A binder for this site on an archaeal ArsR family transcriptional regulator faces a mixed surface. Nonpolar side chains, which gain from being buried, lie close to lysines, an arginine and small polar groups, which need either water or a suitable partner.

The target sequence is: MGLRLTLQNDEEVLLDLPLSEVAWNPATKQLITRELDDSEADLDALCDICDFFSNKRRVQILSHMVKNCNNSASFTDLLKVAVNPKYISDLVNRSSRRELIVKEGRGYSLSPLGLGSFLLLSLGTRRLIRETDSINDDDKSFEGQ

The starting design, a minibinder of 79 residues, is: SPQWFEYFQFYLESLLEVFDEAVAANPGMGPGGRRRLADAAIRAARYWAGVFIADDDDPDYEDDYREAFDDFERRLRAR

The predicted pose of the binder on its target:
């Protein structure tokens, strides 16, 4: 399996890692270890972001914002999808810890962190699942998490 | 809490907007149909007012919630 994790800022490669351990040479192991060590400074932020996305309804509302609202939505726009106003207030309250959604007048916008983390987790995870399933169809029992 | 109350205020304004949109989308709606739509919106707003009051659990704002609902009902029925 040749999956790689790549993060770029325009043409500048910020991170480029093979995800299969069979492709790890000693230099790759050192890079991954350093990145994991450095990431420990941000564990609270990681957990807060993961907790925010640990709710299917919130993910569905964010998907609507991205697909149909240009990353910005009024309360009315969100109500048409959520129907339940408490889902909207919950969404906004829980996003405030890391400013994933910011209030703009009577509306709400995805911040760069909110949009980036949403896309990374939603699309990146979906692709990872699909590519690993296609490689190991017959040997795949669902790998426990 | 001013944050919880603000969410409720936004909800009420959204219901007025949705009501106006539904009326505009159904030009053949008679006064009876319009009244039934308004009654449904008022029932929903009354239900959620109770939920917001209980969840906020803030005595300083309980009257504000009730006044906001009463104003909403008056504004909706005037439409």
């Amino acid at each position: 399996m040749g999956l790689r994790l790549t993060l770029q800022n325009d043409e500048e490669v910020l991170l480029d890692l093979p995800l299969s351990e069979v492709a790890w040479n000693p230099a790759t192991k050192q890079l991954i270890t350093r990145e994991l060590d450095d990431s420990e400074a941000d564990l609270d932020a990681l957990c807060d972001i993961c907790d925010f996305f640990s709710n299917k309804r919130r993910v569905q509302i964010l998907s609507h914002m991205v697909k149909n609202c240009n990353n910005s939505a009024s309360f009315t726009d969100l109500l048409k999808v959520a129907v339940n106003p408490k889902y909207i207030s919950d969404l906004v309250n829980r996003s405030s810890r890391r400013e994933l959604i910011v209030k703009e007048g009577r509306g709400y916008s995805l911040s760069p962190l909110g949009l980036g983390s949403f896309l990374l987790l939603s699309l990146g995870t979906r692709r990872l699942i699909r590519e690993t399933d296609s490689i190991n169809d017959d040997d795949k029992s669902f790998e426990g998490q | 809490s001013p944050q919880w109350f603000e969410y409720f205020q936004f909800y009420l304004e959204s219901l007025l907007e949705v009501f106006d949109e539904a009326v505009a989308a159904n030009p053949g709606m008679g006064p009876g149909g319009r009244r039934r739509l308004a009654d449904a919106a008022i029932r929903a707003a009354r239900y959620w007012a109770g939920v917001f009051i209980a969840d906020d659990d803030d005595p300083d704002y309980e009257d504000d919630y009730r006044e906001a609902f009463d104003d909403f009902e008056r504004r909706l029925r005037a439409r």

All structures and binding outcomes here come from a predictive model and have not been measured. At the start, the binder's first helix runs across target Phe75, Thr76 and their neighbors, while its second helix meets target Pro85 and Lys86. Each variant is built on and compared with the current lead, the best design so far.

What happens on changing Glu6 to Tyr, where the first helix forms a salt bridge with target Lys103? Predicted affinity falls. The variant has no reliable modelled pose, but a neutral tyrosine cannot form the charge pair, which is the likely cost.

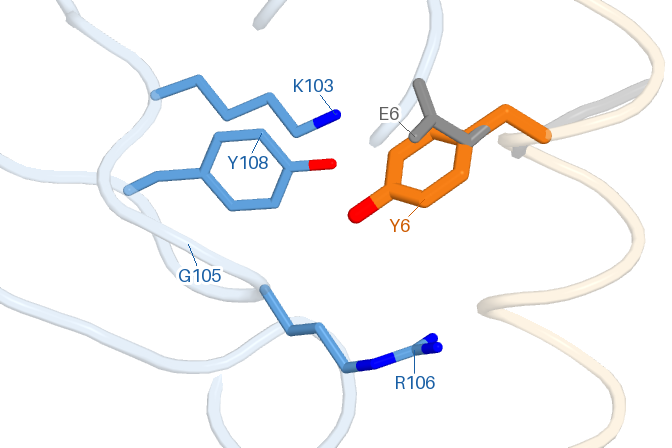
Glu6 to Tyr is overlaid on the earlier design's pose near target Lys103, Arg106 and Tyr108, with the old side chain gray, the new one orange and target residues blue. Only one of the repeated predictions is pictured each time, with dashes for its possible hydrogen bonds; only those that persist from model to model count as bonds in the text.

How does Glu6 to Asp fare opposite the same target lysine? It is disfavored by the calculation, and its placement is uncertain. Aspartate keeps the charge but is one carbon shorter, so reach probably matters as well.

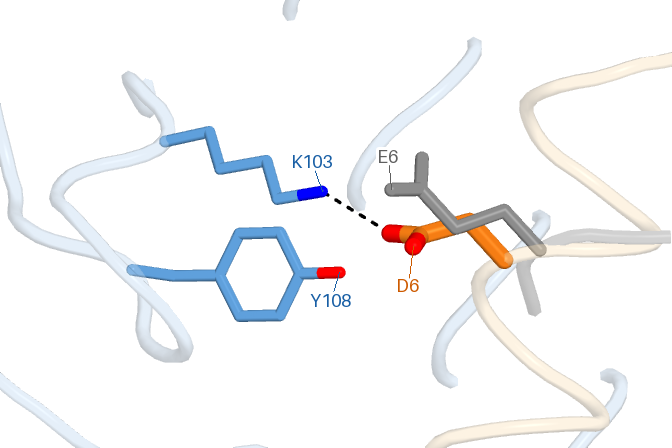
Glu6 to Asp is shown with target Lys103 and Tyr108.

On the second helix, what comes of Asp55 to Pro, which replaces a salt bridge partner of target Lys86? Computed binding goes down sharply, with no dependable pose. Proline removes the charge and lacks the backbone hydrogen used in helical bonding, and either could contribute.

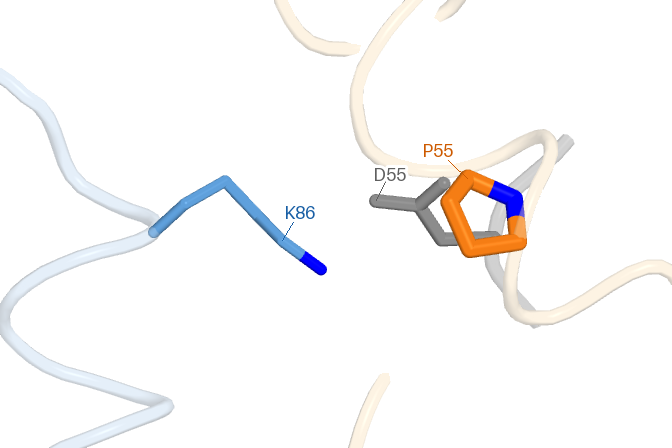
Asp55 to Pro is overlaid on the earlier design's pose beside target Lys86.

Binder Tyr7 lies against target Ser89, Val92 and Asn93 and hydrogen bonds to the last of these, so what does Tyr7 to Ile do? Predicted affinity rises, and the variant becomes the current lead. Isoleucine still touches Ser89 and now meets target Phe75. A compact hydrocarbon against that ring seems to be worth more than the lost hydrogen bond.

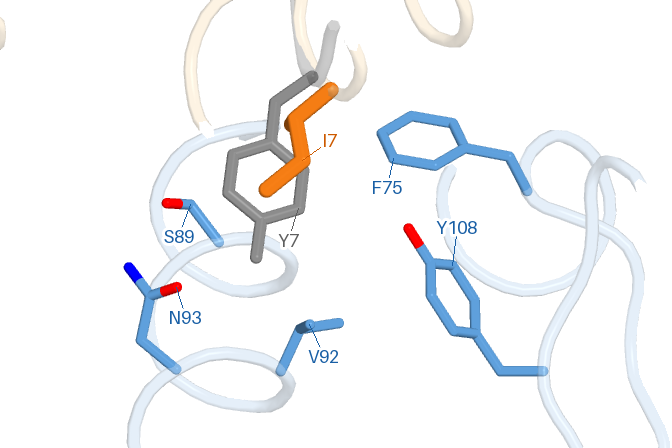
Tyr7 to Ile appears among target Phe75, Ser89, Val92 and Asn93.

What about Ser14 to Ala, where the serine rests on target Thr76 and hydrogen bonds to both its backbone and its side chain? Computed binding goes down. No pose can be trusted, but alanine has no hydroxyl, and losing those bonds is a plausible cause.

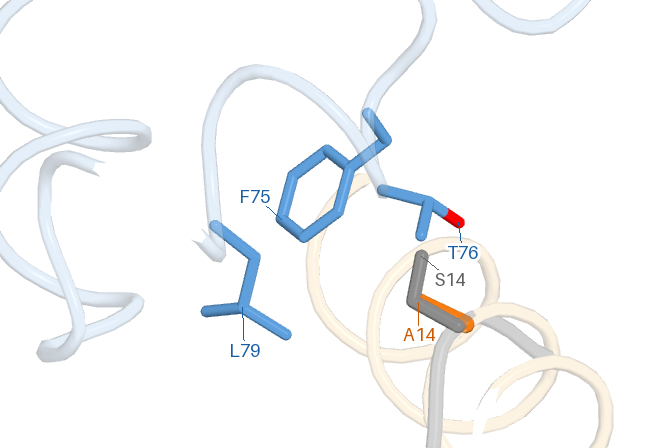
Ser14 to Ala is shown with target Phe75, Thr76 and Leu79.

How does the interface respond to Phe10 to Asp, which replaces a ring nestled among target Phe75, Lys103, Arg106 and Tyr108? Predicted affinity is about unchanged, and the lead keeps Phe10. Aspartate still touches Phe75, pairs with Lys103 and hydrogen bonds to Tyr108. Elsewhere, binder Ile7 reaches target Val92, and binder Phe52 shifts from target Lys86 to Ser89. The new polar bonds may repay the lost aromatic packing.

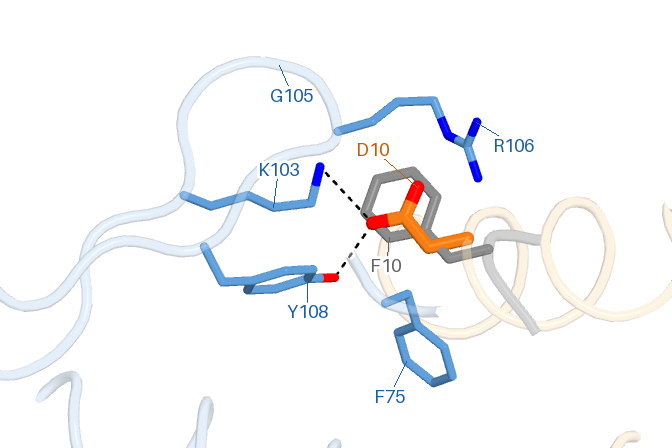
Phe10 to Asp is drawn amid target Phe75, Lys103, Arg106 and Tyr108.

What if Ser14 to Pro is combined with Glu17 to Asp? In the current lead, both original residues hydrogen bond to target Thr76, and Glu17 also forms a salt bridge with target Arg106. The pair is strongly disfavored by the calculation and cannot be placed reliably. Proline may distort the helix and aspartate may fall short of its partners, but the two effects cannot be separated.

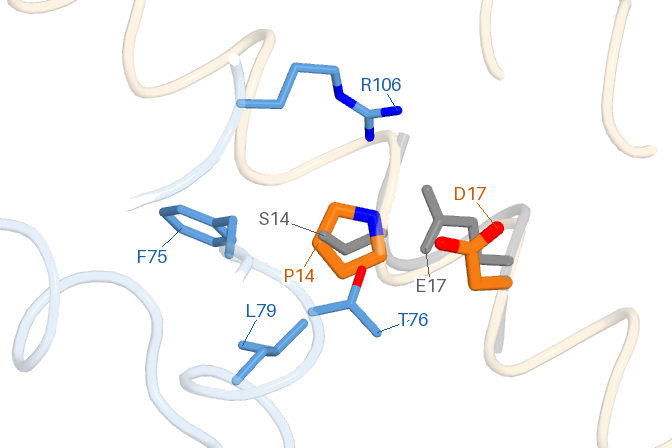
Ser14 to Pro and Glu17 to Asp are overlaid on the earlier design's pose near target Thr76 and Arg106.

What follows when Ser14 to Ala comes with Trp48 to Asn? The serine bonds to target Thr76, while the tryptophan, on the second helix, covers target Asn84, Pro85 and Lys86. Computed binding stays about level, so the lead is unchanged. Ala14 touches Thr76 without hydrogen bonds, Asn48 touches only Pro85, and binder Phe52 leaves Lys86. Since the alanine alone is disfavored, the asparagine may be offsetting it.

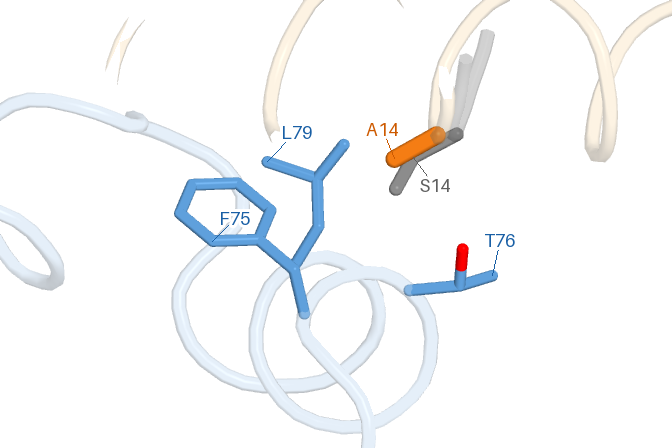
Ser14 to Ala, one mutation of the pair, is shown with target Phe75, Thr76 and Leu79.

How does Glu17 to Thr compare, given the glutamate's links to target Thr76 and Arg106? Predicted affinity falls, and the pose is unresolved. Threonine is short, neutral and less suited to a helix, so it probably cannot maintain those links.

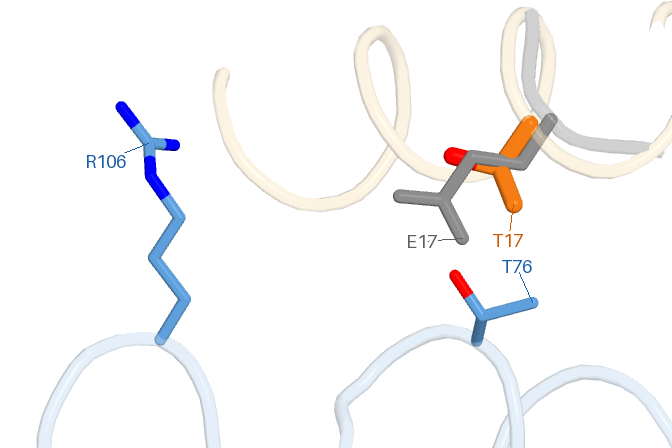
Glu17 to Thr appears beside target Thr76 and Arg106.

And Glu17 to Gln, which offers the same two partners an amide in place of a carboxylate? Computed binding goes down steeply, again without a trustworthy pose. Glutamine has nearly the same length as glutamate, which points to the negative charge as important. Why it fares worse than threonine is unclear.

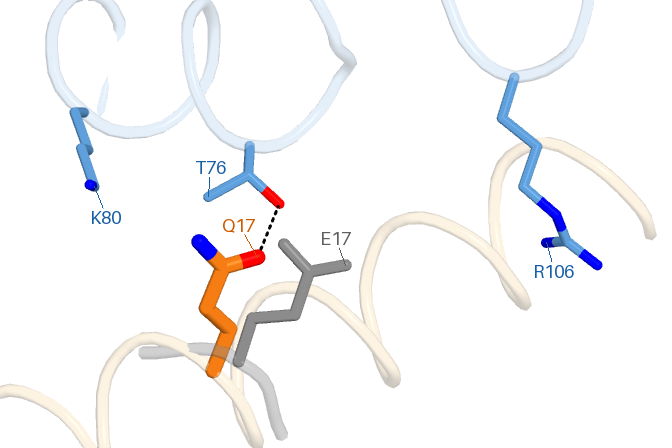
Glu17 to Gln is shown with target Thr76, Lys80 and Arg106.

What does Trp48 to Asn do alone, taking the large ring off target Asn84, Pro85 and Lys86? It is favored by the calculation and joins Ile7 in the current lead. Asn48 contacts only Pro85, but binder Trp4 gains target Asn93, Ile7 gains target Val92, and Phe52 moves from Lys86 to target Ser89. The smaller residue may let the binder settle differently. The result also supports the idea that it compensates for Ala14 in the earlier pair.

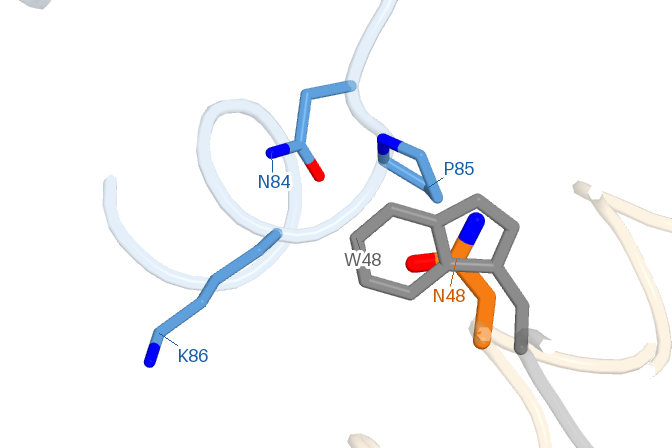
Trp48 to Asn is drawn next to target Asn84, Pro85 and Lys86.

Where does Phe10 to Val rank, replacing the ring that contacts target Phe75, Lys103, Arg106 and Tyr108? Predicted affinity falls a long way. Valine reaches only Phe75, and binder Trp4 loses target Asn93. Unlike aspartate, tested in an earlier lead, valine offers no polar bonds in exchange for the lost packing, which may explain the difference.

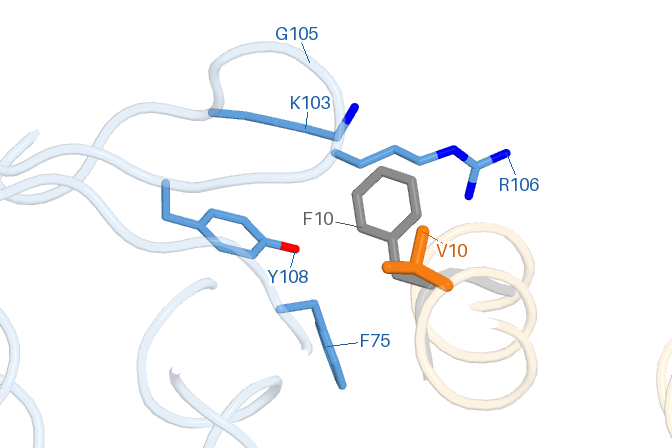
Phe10 to Val appears among target Phe75, Lys103, Arg106 and Tyr108.

What is the effect of Tyr11 to Phe, removing the hydroxyl from a ring that sits against target Phe75, Leu79 and Pro85? The variant is heavily disfavored by the calculation and has no reliable pose. The contacts do not explain this, since the hydroxyl has no modelled hydrogen bond to the target.

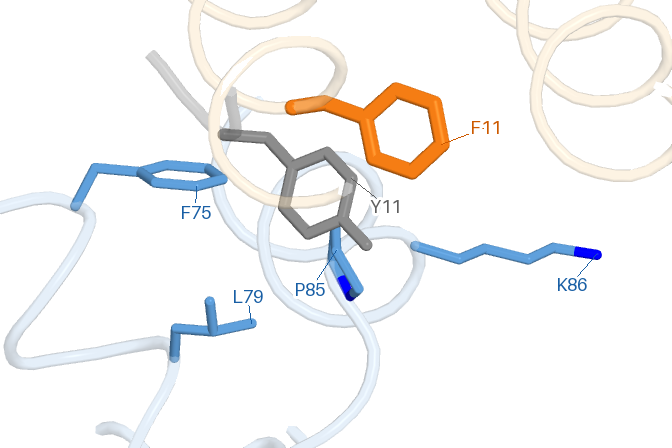
Tyr11 to Phe is shown with target Phe75, Leu79, Pro85 and Lys86.

Binder Val18 only grazes target Thr76 and Lys80, so how does Val18 to Leu fare? Computed binding goes up, and the mutation is carried forward. Leucine packs against both residues and also target Leu79. Its extra length probably closes a gap, and its greater preference for helices may help.

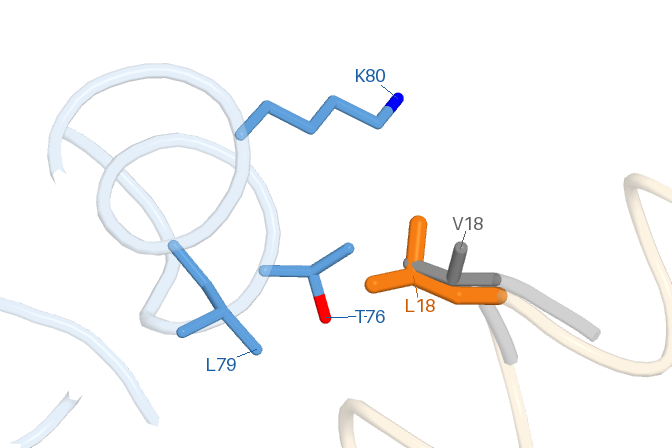
Val18 to Leu is drawn beside target Thr76, Leu79 and Lys80.

What happens with Trp4 to Glu and Glu13 to Tyr together, where the old residues lean on target Asn93 and Arg106, respectively? Predicted affinity rises, and both mutations enter the current lead. Glu4 forms a salt bridge with target Lys86 and hydrogen bonds to target Ser89 and Asn93, while Tyr13 lies against Arg106. Binder Val51, Phe52 and Asp55 gain packing with Lys86, though Phe52 leaves Ser89. The polar network around Glu4 is an appealing explanation, but neither mutation is tested alone.

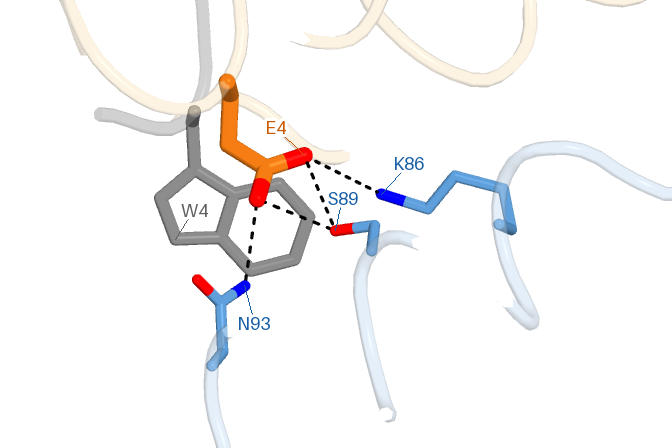
Trp4 to Glu is shown with target Lys86, Ser89 and Asn93.

How about Leu15 to Phe, at a binder position that just brushes target Leu79? Computed binding goes down markedly. With no dependable pose, one can only suggest that the rigid ring crowds the interface or disturbs the binder's own packing.

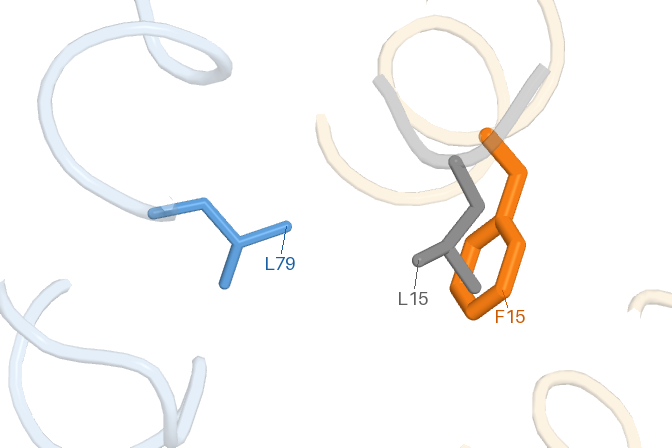
Leu15 to Phe appears near target Leu79.

What results from Tyr11 to Trp with Tyr13 to Ile, when the first tyrosine contacts target Phe75, Leu79 and Pro85 and the second contacts target Arg106? Predicted affinity falls sharply. Both new residues keep those partners, although binder Leu18 loses target Lys80. The larger ring might displace the helix, or isoleucine might cover the arginine less well, but neither can be singled out.

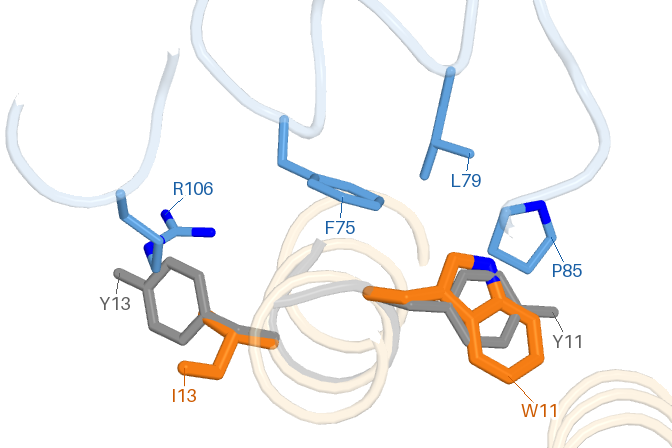
Tyr11 to Trp and Tyr13 to Ile are drawn with target Phe75, Leu79, Pro85 and Arg106.

On the second helix, what does Val51 to Glu do where valine rests against target Lys86? Computed binding holds roughly steady, and Val51 stays. The glutamate makes only glancing contact with the lysine, perhaps because binder Glu4 and Asp55 already pair with it.

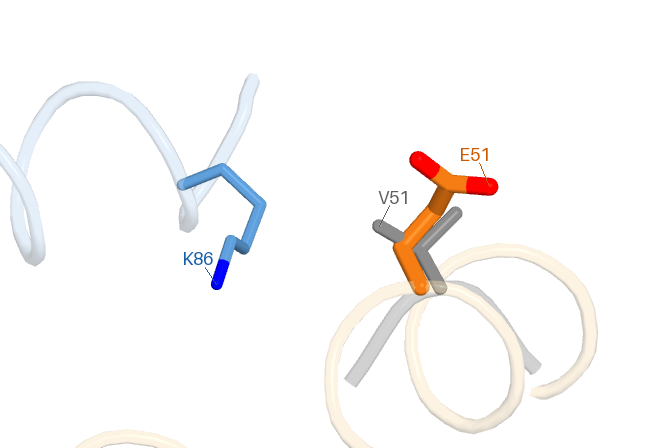
Val51 to Glu is shown beside target Lys86.

How does Leu18 to Tyr compare, with leucine now touching target Thr76 and Lys80? It is disfavored by the calculation. Tyrosine contacts both, reaches target Leu79 and hydrogen bonds to the Thr76 backbone, but binder Glu21 loses its salt bridge to Lys80. That loss may outweigh the local gains.

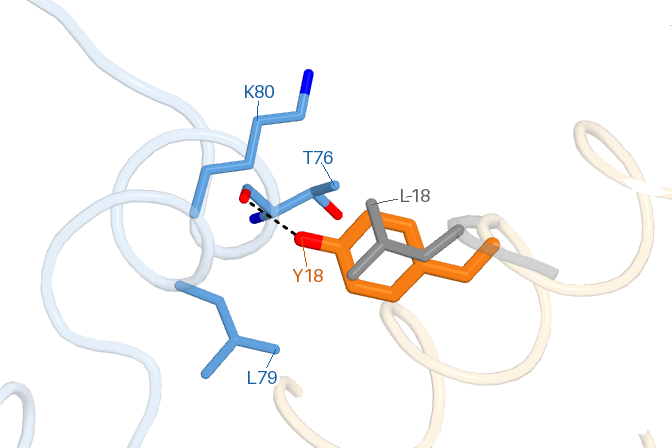
Leu18 to Tyr appears with target Thr76, Leu79 and Lys80.

The best design overall carries Trp4 to Glu, Tyr7 to Ile, Glu13 to Tyr, Val18 to Leu and Trp48 to Asn. Its computed binding is far above that of the start, and its interface is modelled with confidence.

Its sequence is: SPQEFEIFQFYLYSLLELFDEAVAANPGMGPGGRRRLADAAIRAARYNAGVFIADDDDPDYEDDYREAFDDFERRLRAR

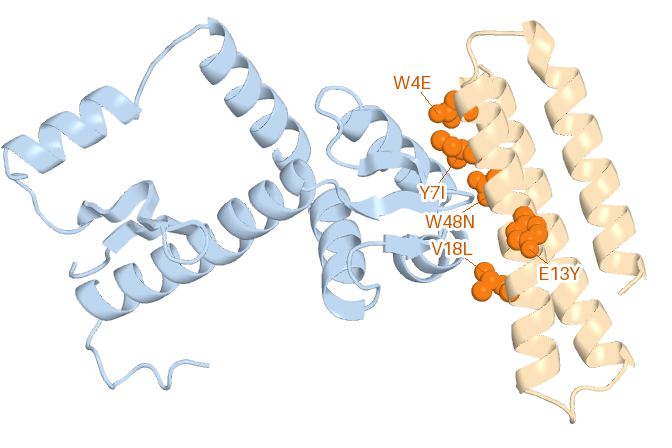
The whole final complex shows the target in pale blue and the binder in pale orange, with side chains that differ from the start as orange spheres.

The predictions favor a first helix that covers the target's nonpolar patch with closely fitted side chains: Ile7, Phe10 and Tyr11 around target Phe75, and Leu18 against target Thr76 and Lys80. Binder position 10 also accepts an aspartate that bonds to the surrounding polar groups. Target Thr76 is best served by the hydroxyl of binder Ser14 and the carboxylate of Glu17.

Around that core, the predictions favor acidic partners for the target's lysines: Glu6 for Lys103, Glu21 for Lys80, and Glu4 and Asp55 for Lys86. Glu4 is supported only together with Tyr13, which covers target Arg106. On the second helix, a small Asn48 is preferred to tryptophan beside target Pro85, with Val51 and Phe52 packing nearby, and another acid at 51 brings no clear gain.

The calculation argues against shortening or neutralizing binder Glu6 and Glu17, removing the hydroxyls at 11 and 14, placing valine at 10, or putting aromatic rings at 15 and 18. Both variants with proline in a contact helix also fare badly. Added contacts are best judged by what they do to the neighboring interactions.